# Substitutions in a nanobody against a GIY-YIG domain protein

The target was a GIY-YIG domain-containing protein from the Bacteroidota/Chlorobiota group.

Target sequence: MNTKKENRNAYGLMKFRKGVFQLRNKKSGKLYLQMSEDLEQAFNSDKFKLRTGLHPNKELQNDWAKSGSDNFEFSILDELKAEESSSGIKIKSELKEFLELHRNELIKKVFTLY

Starting nanobody, numbered sequentially along the chain: EVQLLESGGGLVQAGDSLRLSCAASGRTSSIYAMGWFRQAPGKEREFVAAIVWLSGNTYYADSVKGRFTISRDNAKNTVYLQMNSLKPEDTAIYYCAASDELNVAYLYDEDFYAYWGQGTQVTVSS

The two are predicted to dock like this:
């Protein structure tokens, strides 16, 4: 019989394709937000950049190097439920607006962002 | 320090509709998502529906898809559960829940929700 924690992990396997993900610095609470057209791949891509020293956000890269990967938590902040007929150009535009919506909201909630 | 107050429960007949309301108060600016769970006698509490506050994205358990609709009123910090085509198996205590955790992947998990209402009884007679 599964525990409540095991049940939570099973529900956490929901598949999301497009949206906004975050990396949270557990020590500082600082959040890095970014959009992705493939959220299943997003964590692996950013983790690779951080491990190799090639992440475009220099402050995030620096904090990652100082405190190590165990200090960071990946999560999917929200998904973009685009219509199936939407064009790739429209989807990228919507993702940019979606990212800005979430960045602005978190700033209003007094989160510090990378 | 979010308080949730459900209303709208009652006794109805199969095929009827009912709308539940849940008003949030307190530190409502911290709310990321709100949802509904239900617990029938002798069963575990189960997910019914959730809404992500900022985007308005909605999520449903398979057993209620097409019959139930979750919605929100941002001005009133209130979520609603419109329940149509009610069946005797929908009989349960319905709980409103809210989360301040920023993670859409866990919306179905009751441990994701930090704040809970007292529950409201819905009884559907055949």
């Amino acid at each position: 019989m599964n525990t409540k924690k095991e049940n939570r992990n099973a529900y956490g396997l929901m598949k999301f394709r497009k949206g906004v993900f975050q990396l949270r610095n557990k020590k500082s609470g600082k959040l890095y937000l970014q959009m992705s057209e493939d959220l299943e791949q997003a964590f692996n891509s950013d983790k690779f950049k951080l491990r190799t020293g090639l992440h475009p956000n220099k402050e995030l890269q620096n904090d990652w190097a100082k405190s190590g990967s165990d200090n960071f938590e990946f999560s999917i902040l929200d998904e973009l439920k685009a219509e199936e007929s939407s064009s790739g150009i429209k989807i990228k535009s919507e993702l940019k607006e979606f990212l800005e919506l979430h960045r602005n909201e978190l700033i209003k909630k007094v989160f510090t962002l990378y | 320090e979010v308080q949730l107050l459900e209303s709208g429960g009652g006794l109805v007949q199969a095929g009827d509709s009912l709308r539940l309301s849940c008003a949030a108060s307190g530190r409502t600016s911290s709310i990321y998502a709100m949802g509904w769970f239900r617990q029938a006698p002798g069963k575990e509490r189960e997910f019914v529906a959730a809404i992500v506050w900022l985007s308005g994205n909605t999520y449903y358990a398979d057993s209620v898809k097409g019959r139930f609709t979750i919605s929100r009123d941002n001005a009133k910090n209130t979520v609603y559960l419109q329940m149509n085509s009610l069946k005797p198996e929908d009989t349960a205590i319905y709980y409103c829940a809210a989360s301040d955790e920023l993670n859409v992947a866990y919306l179905y998990d009751e441990d994701f929700y930090a704040y809970w209402g007292q529950g409201t009884q819905v009884t559907v007679s055949s």

All structures and binding effects described here are computed predictions, not experimental measurements.

## Round 1: Y32→K + N57→Q

The Y32→K + N57→Q variant was predicted to bind less tightly than the parent sequence, the best design so far. In CDR1, Y32 had rested against target L77 and hydrogen-bonded to its backbone, whereas lysine found no stable partner. In CDR2, N57 had hydrogen-bonded to target D78 and the E79 backbone while touching K81. The longer glutamine lay against target F98 instead, and the pose shifted. Either substitution could have been responsible.

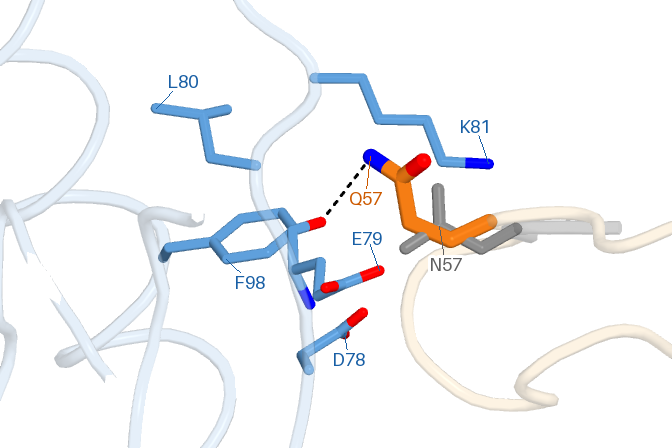
N57→Q near target D78, E79, K81 and F98, with the old side chain gray, the new one orange and target residues blue. These views use one predicted model apiece and draw its polar contacts as dashes; some don't hold up in repeat predictions, and the text doesn't count them.

## Round 2: L102→H

Against the parent sequence, L102→H gave equivalent predicted binding. This CDR3 histidine kept leucine's contacts with target L77, L106 and F111 and added a hydrogen bond to K109. However, the pose moved, and the position lost its backbone hydrogen bonds to target Q22 and S75. Gains and losses may have cancelled, and leucine stayed.

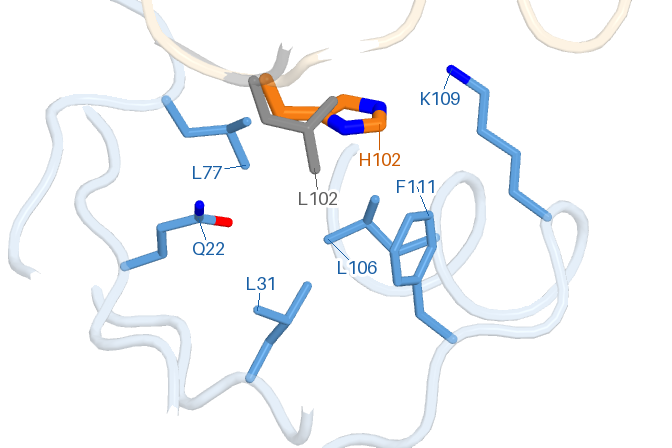
L102→H among target Q22, L77, L106, K109 and F111.

## Round 3: S30→Y + S55→D

The S30→Y + S55→D variant was expected to bind far less tightly than the parent sequence. No reliable pose emerged. S30 in CDR1 had only grazed target K109, while S55 in CDR2 had hydrogen-bonded to target D78 beside F98. Aspartate might repel D78, although the bulky tyrosine could also have contributed.

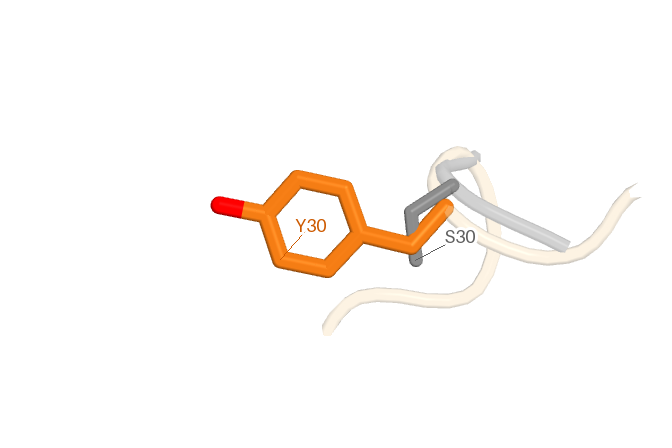
S30→Y, overlaid on the earlier pose, with no target residue close enough to draw.

## Round 4: L54→Y + Y108→D

L54→Y + Y108→D made the nanobody a much poorer binder in the model, which could not place it confidently. L54 in CDR2 had sat against the target helix at L101, H102 and E105, and Y108 in CDR3 against target M14. Tyrosine may have crowded the helix, or aspartate may have made a poor partner for nonpolar methionine.

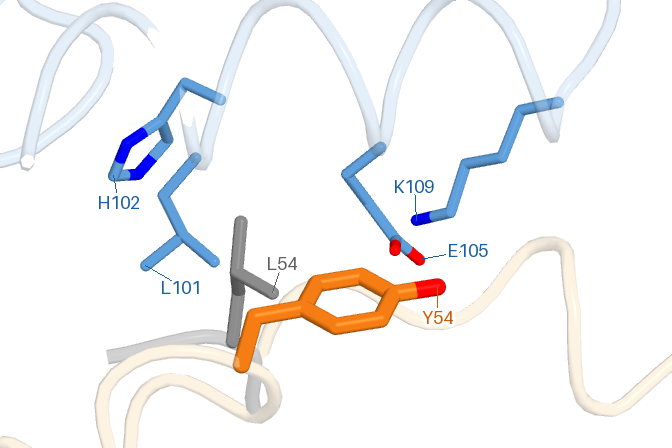
L54→Y, overlaid on the earlier pose, beside target L101, H102, E105 and K109.

## Round 5: N57→T + D111→N

The binder was altered by N57→T + D111→N, and its predicted grip stayed about the same. Threonine, short and polar, reproduced asparagine's contacts with target D78, E79 and K81. D111 in CDR3 had merely brushed target K5 and R8, so removing its charge probably cost little. The pose shifted, and the pair was not kept.

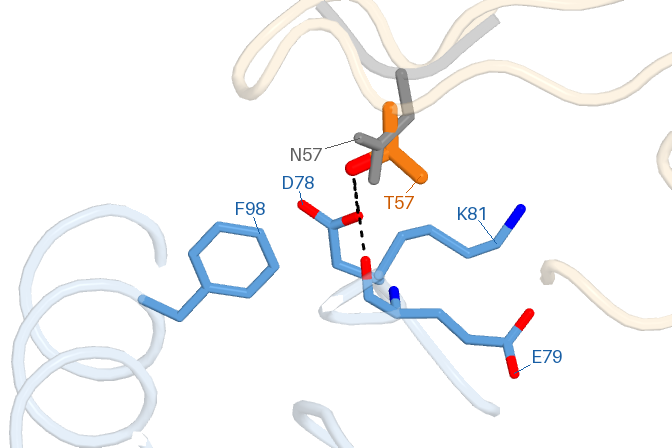
N57→T beside target D78, E79 and K81.

## Round 6: N103→D + Y106→F

After N103→D + Y106→F, computed affinity was essentially unchanged, so the parent sequence stood. In CDR3, aspartate rested on target S75 as the similarly sized asparagine had. Phenylalanine lost tyrosine's contact with target R8, suggesting that this contact was dispensable.

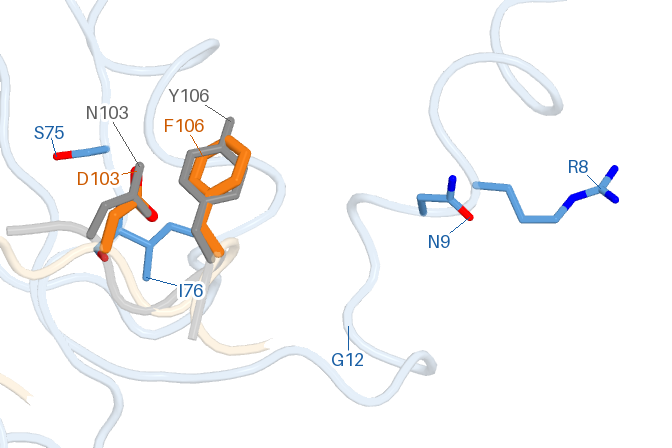
N103→D + Y106→F near target R8, S75 and I76.

## Round 7: N57→R

The N57→R variant was predicted to bind far less tightly than the parent sequence. This substitution alone left no credible pose. Arginine might seem a natural partner for target D78 and E79, but it is long and would bring positive charge near target K81. Together with the glutamine and threonine variants, this suggested that the site suited a short polar side chain.

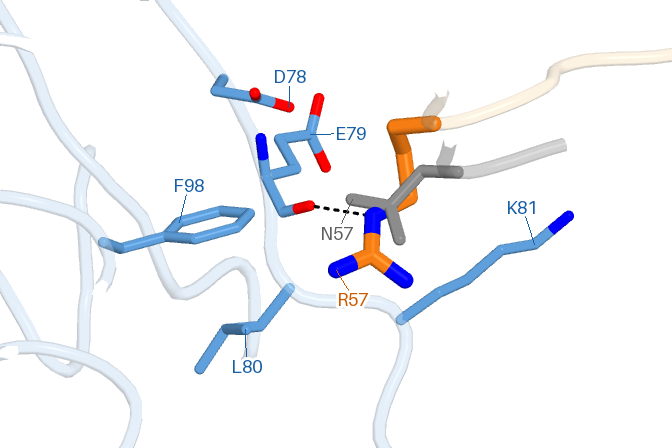
N57→R near target D78, E79, K81 and F98.

## Round 8: S55→I + D109→Y

Compared with the parent sequence, S55→I + D109→Y was much weaker in predicted binding. Isoleucine touched target F98 and H102 but could not replace serine's hydrogen bond to D78. In CDR3, tyrosine met target Y11, giving up aspartate's salt bridge and hydrogen bond with target R8. Binder L54 also moved off target L101. The added nonpolar contacts apparently did not repay the lost polar ones.

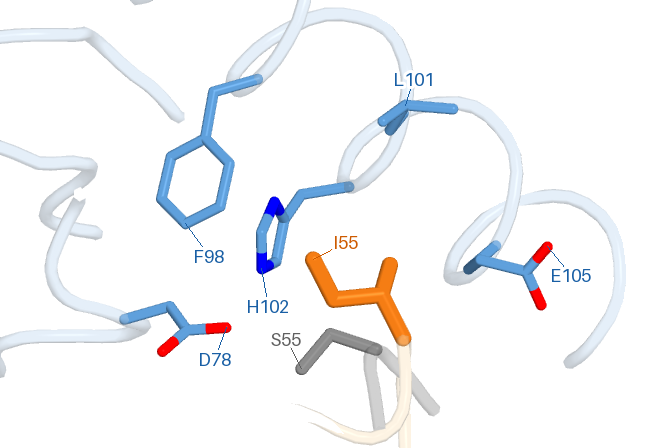
S55→I near target D78, F98 and H102, with the old binder overlaid on the new pose.

## Round 9: S99→T

Taken alone, S99→T was expected to tighten binding, and the variant became the parent sequence. Neither residue at this CDR3 position touched the target consistently. The pose shifted, separating binder T58 and Y59 from target K81, and binder V104 from target L77. The contacts did not explain the gain, though branched threonine may have steadied the loop.

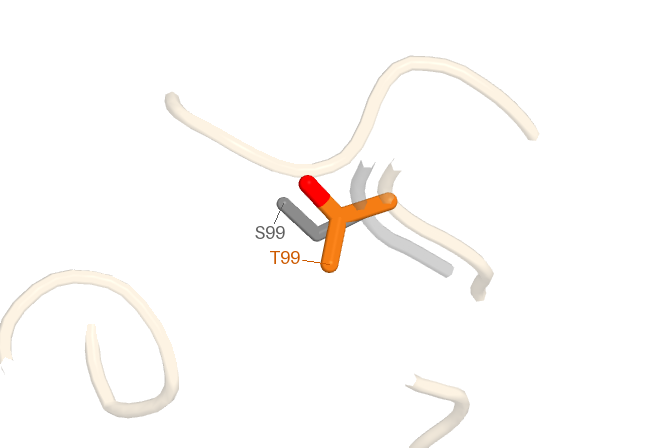
S99→T, with no target residue near enough to draw.

## Round 10: S29→R

S29→R left the binder about as potent as the parent sequence in the model. Serine and arginine both only skimmed target K109, so this CDR1 position probably lay too far out to matter much. Serine remained.

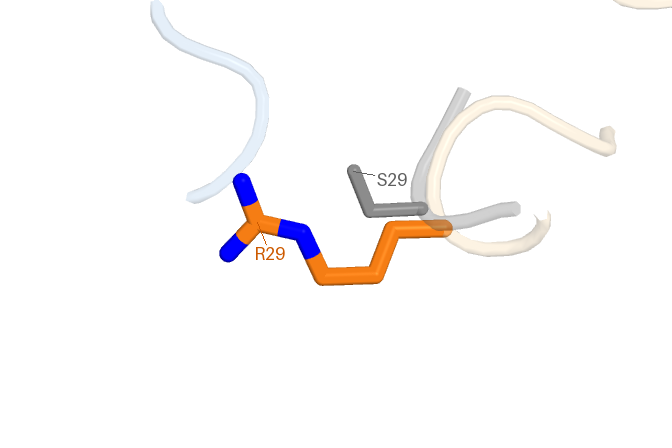
S29→R, with no target residue within drawing range.

## Round 11: V52→L

With V52→L, the binder's modelled grip held roughly steady. The larger CDR2 side chain settled against target D78, which valine had hardly reached, and binder Y32 gained contact with target L77. Nonpolar contact with an acidic residue may offer little, and valine was retained.

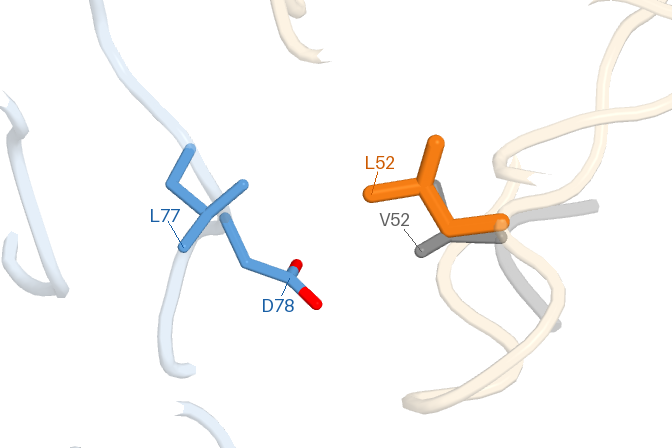
V52→L beside target L77 and D78.

## Round 12: A105→D

After A105→D, predicted affinity was higher, and the substitution joined T99 in the parent sequence. Alanine at this CDR3 position had no lasting target contact, whereas aspartate formed a salt bridge with target R17. Binder Y59 also returned to target K81. The gain plausibly came from giving a nearby positive charge a partner without sacrificing an existing contact.

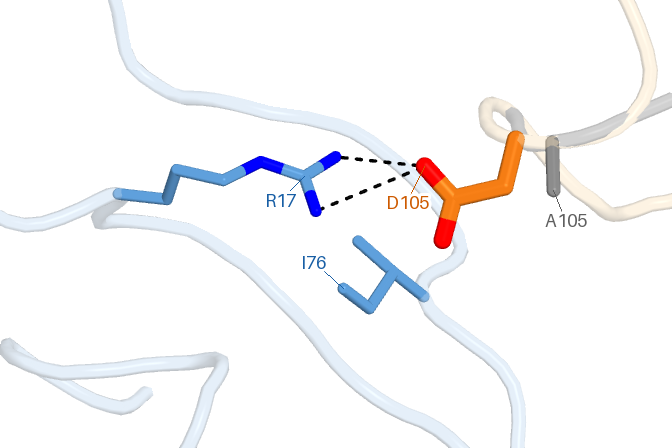
A105→D near target R17 and I76.

## Round 13: Y32→E + N103→Y

The Y32→E + N103→Y variant was predicted to bind much less tightly than the parent sequence. Glutamate made a salt bridge with target K109 but gave up the hydrogen bond to the target L77 backbone. Tyrosine at 103 still lay on target S75, yet neighboring binder L102 lost target Q22, L106 and F111. The new charge pair seemingly could not offset this disruption of CDR3.

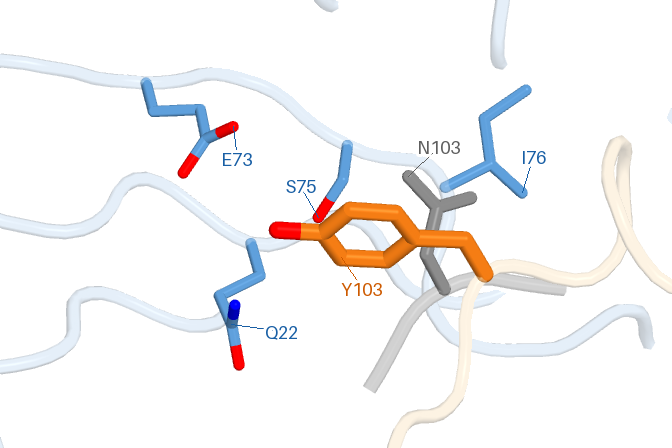
N103→Y near target Q22, S75 and I76.

## Round 14: T99→G + D105→L

Against the parent sequence, T99→G + D105→L came out far weaker in computed binding. Leucine traded the salt bridge with target R17 for contact with target I76. Glycine, like threonine, had no steady partner but may have loosened the loop. The pose shifted, and binder L102 again lost target Q22, L106 and F111. Both positions had mattered individually, so both could have contributed.

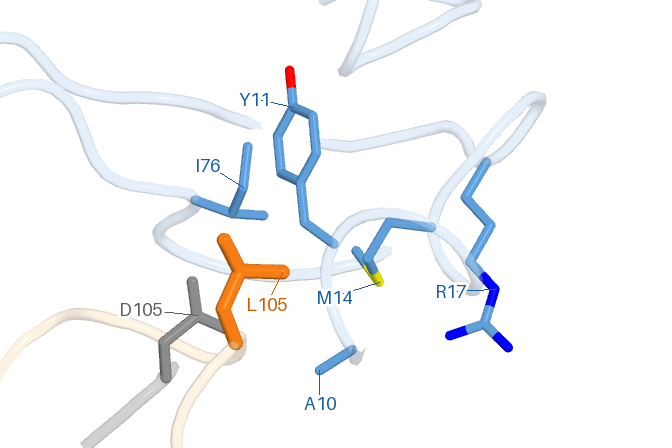
D105→L near target M14, R17 and I76.

## Round 15: I31→F + L102→H

The I31→F + L102→H variant was expected to bind more tightly than the parent sequence, and replaced it. In CDR1, phenylalanine only grazed target K109, and the backbone hydrogen bond to that lysine passed from binder position 31 to S30. Histidine lost target L106 but kept L77 and F111, lay against and hydrogen-bonded to Q22, and bonded through its backbone to S75. Binder V104 gained contact with target D78 and E79.

Histidine's flat, polar ring seemed suited to this mixed surface. Still, L102→H alone had been neutral in an earlier background, so neither substitution could take sole credit.

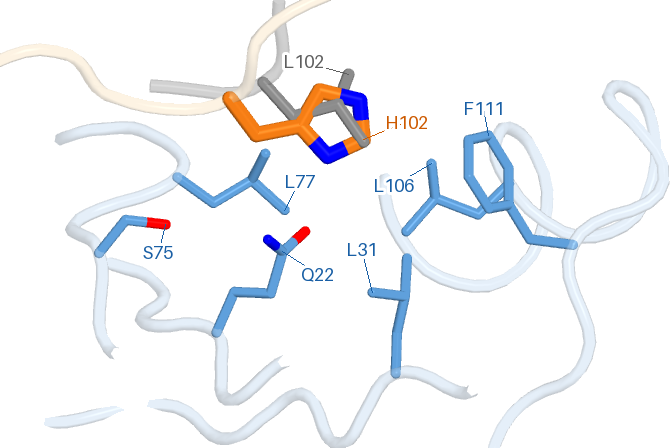
L102→H among target Q22, S75, L77, L106 and F111.

## Round 16: S30→D + H102→S

S30→D + H102→S rendered the binder less potent than the parent sequence in the model. Aspartate kept the backbone hydrogen bond to target K109 but brought negative charge close to target E105. Serine at 102 held only the backbone bond to target S75, losing Q22, L77 and F111. Repulsion and an underfilled site were both plausible causes.

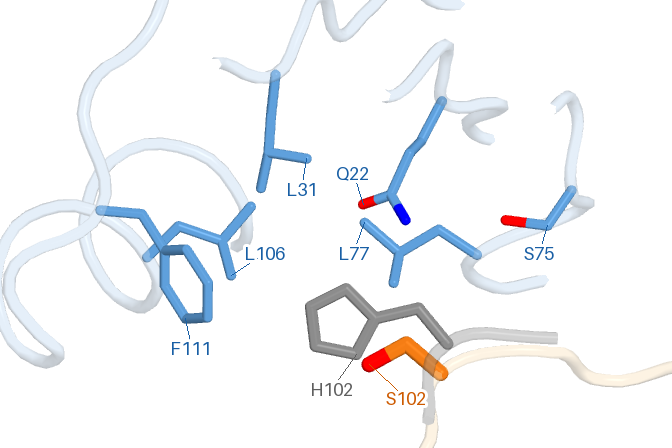
H102→S near target Q22, S75, L77 and F111.

## Round 17: V52→H + H102→Y

The binder was altered by V52→H + H102→Y, and its predicted grip loosened sharply. Histidine at 52 added hydrogen bonds to target D78 and the L77 backbone. Tyrosine at 102 reached target L106 and K109 but left Q22 and F111. Binder Y59 lost its hydrogen bond to target E79, and binder V104 left target D78. Either larger side chain may have displaced more useful contacts than it created.

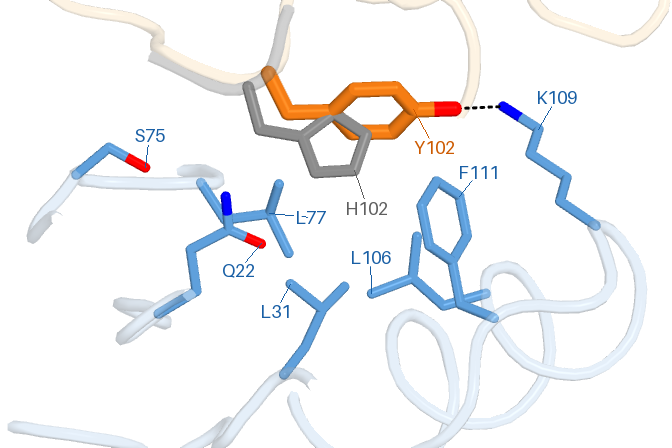
H102→Y among target Q22, L77, L106, K109 and F111.

## What the predictions favor

The best design came from round 15 and carried I31→F + S99→T + L102→H + A105→D. It had a confidently modelled interface and was predicted to bind far better than the starting nanobody.

Final sequence: EVQLLESGGGLVQAGDSLRLSCAASGRTSSFYAMGWFRQAPGKEREFVAAIVWLSGNTYYADSVKGRFTISRDNAKNTVYLQMNSLKPEDTAIYYCAATDEHNVDYLYDEDFYAYWGQGTQVTVSS

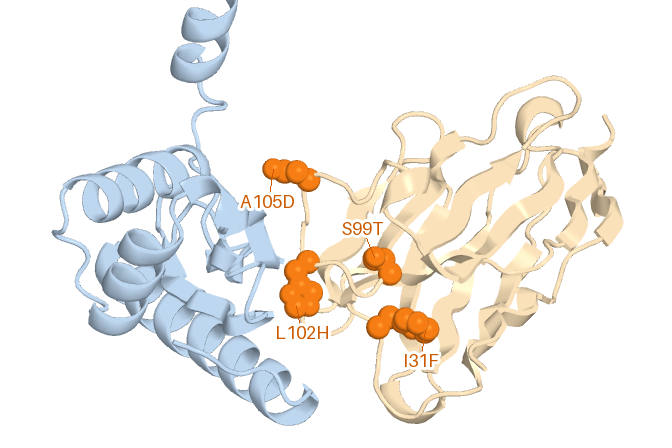
The final complex, with the target pale blue, the binder pale orange and the substituted side chains as orange spheres.

The predictions favor a binder that engages the target strand from S75 to E79. Binder V104 paired backbone to backbone with target I76, and aromatic Y32 covered target L77. Target D78 appears to want short, uncharged polar partners: serine at binder 55, and asparagine or threonine at 57. Binder Y59 supplied a hydrogen bond to target E79.

Around that strand, the models favor leucine at binder 54 against the target helix, and aspartate at 105 facing target R17. Position 102 suits a medium-sized side chain against target L77 and F111, with histidine, alongside F31, also engaging target Q22. Threonine is preferred at binder 99 despite having no steady contact.

The clearest thing to avoid is arginine at binder 57. Paired substitutions also cast doubt on acidic residues facing target D78 or E105, charges at binder 32, tyrosine at 54, 102 or 103, serine at 102, and nonpolar replacements for S55 or D105.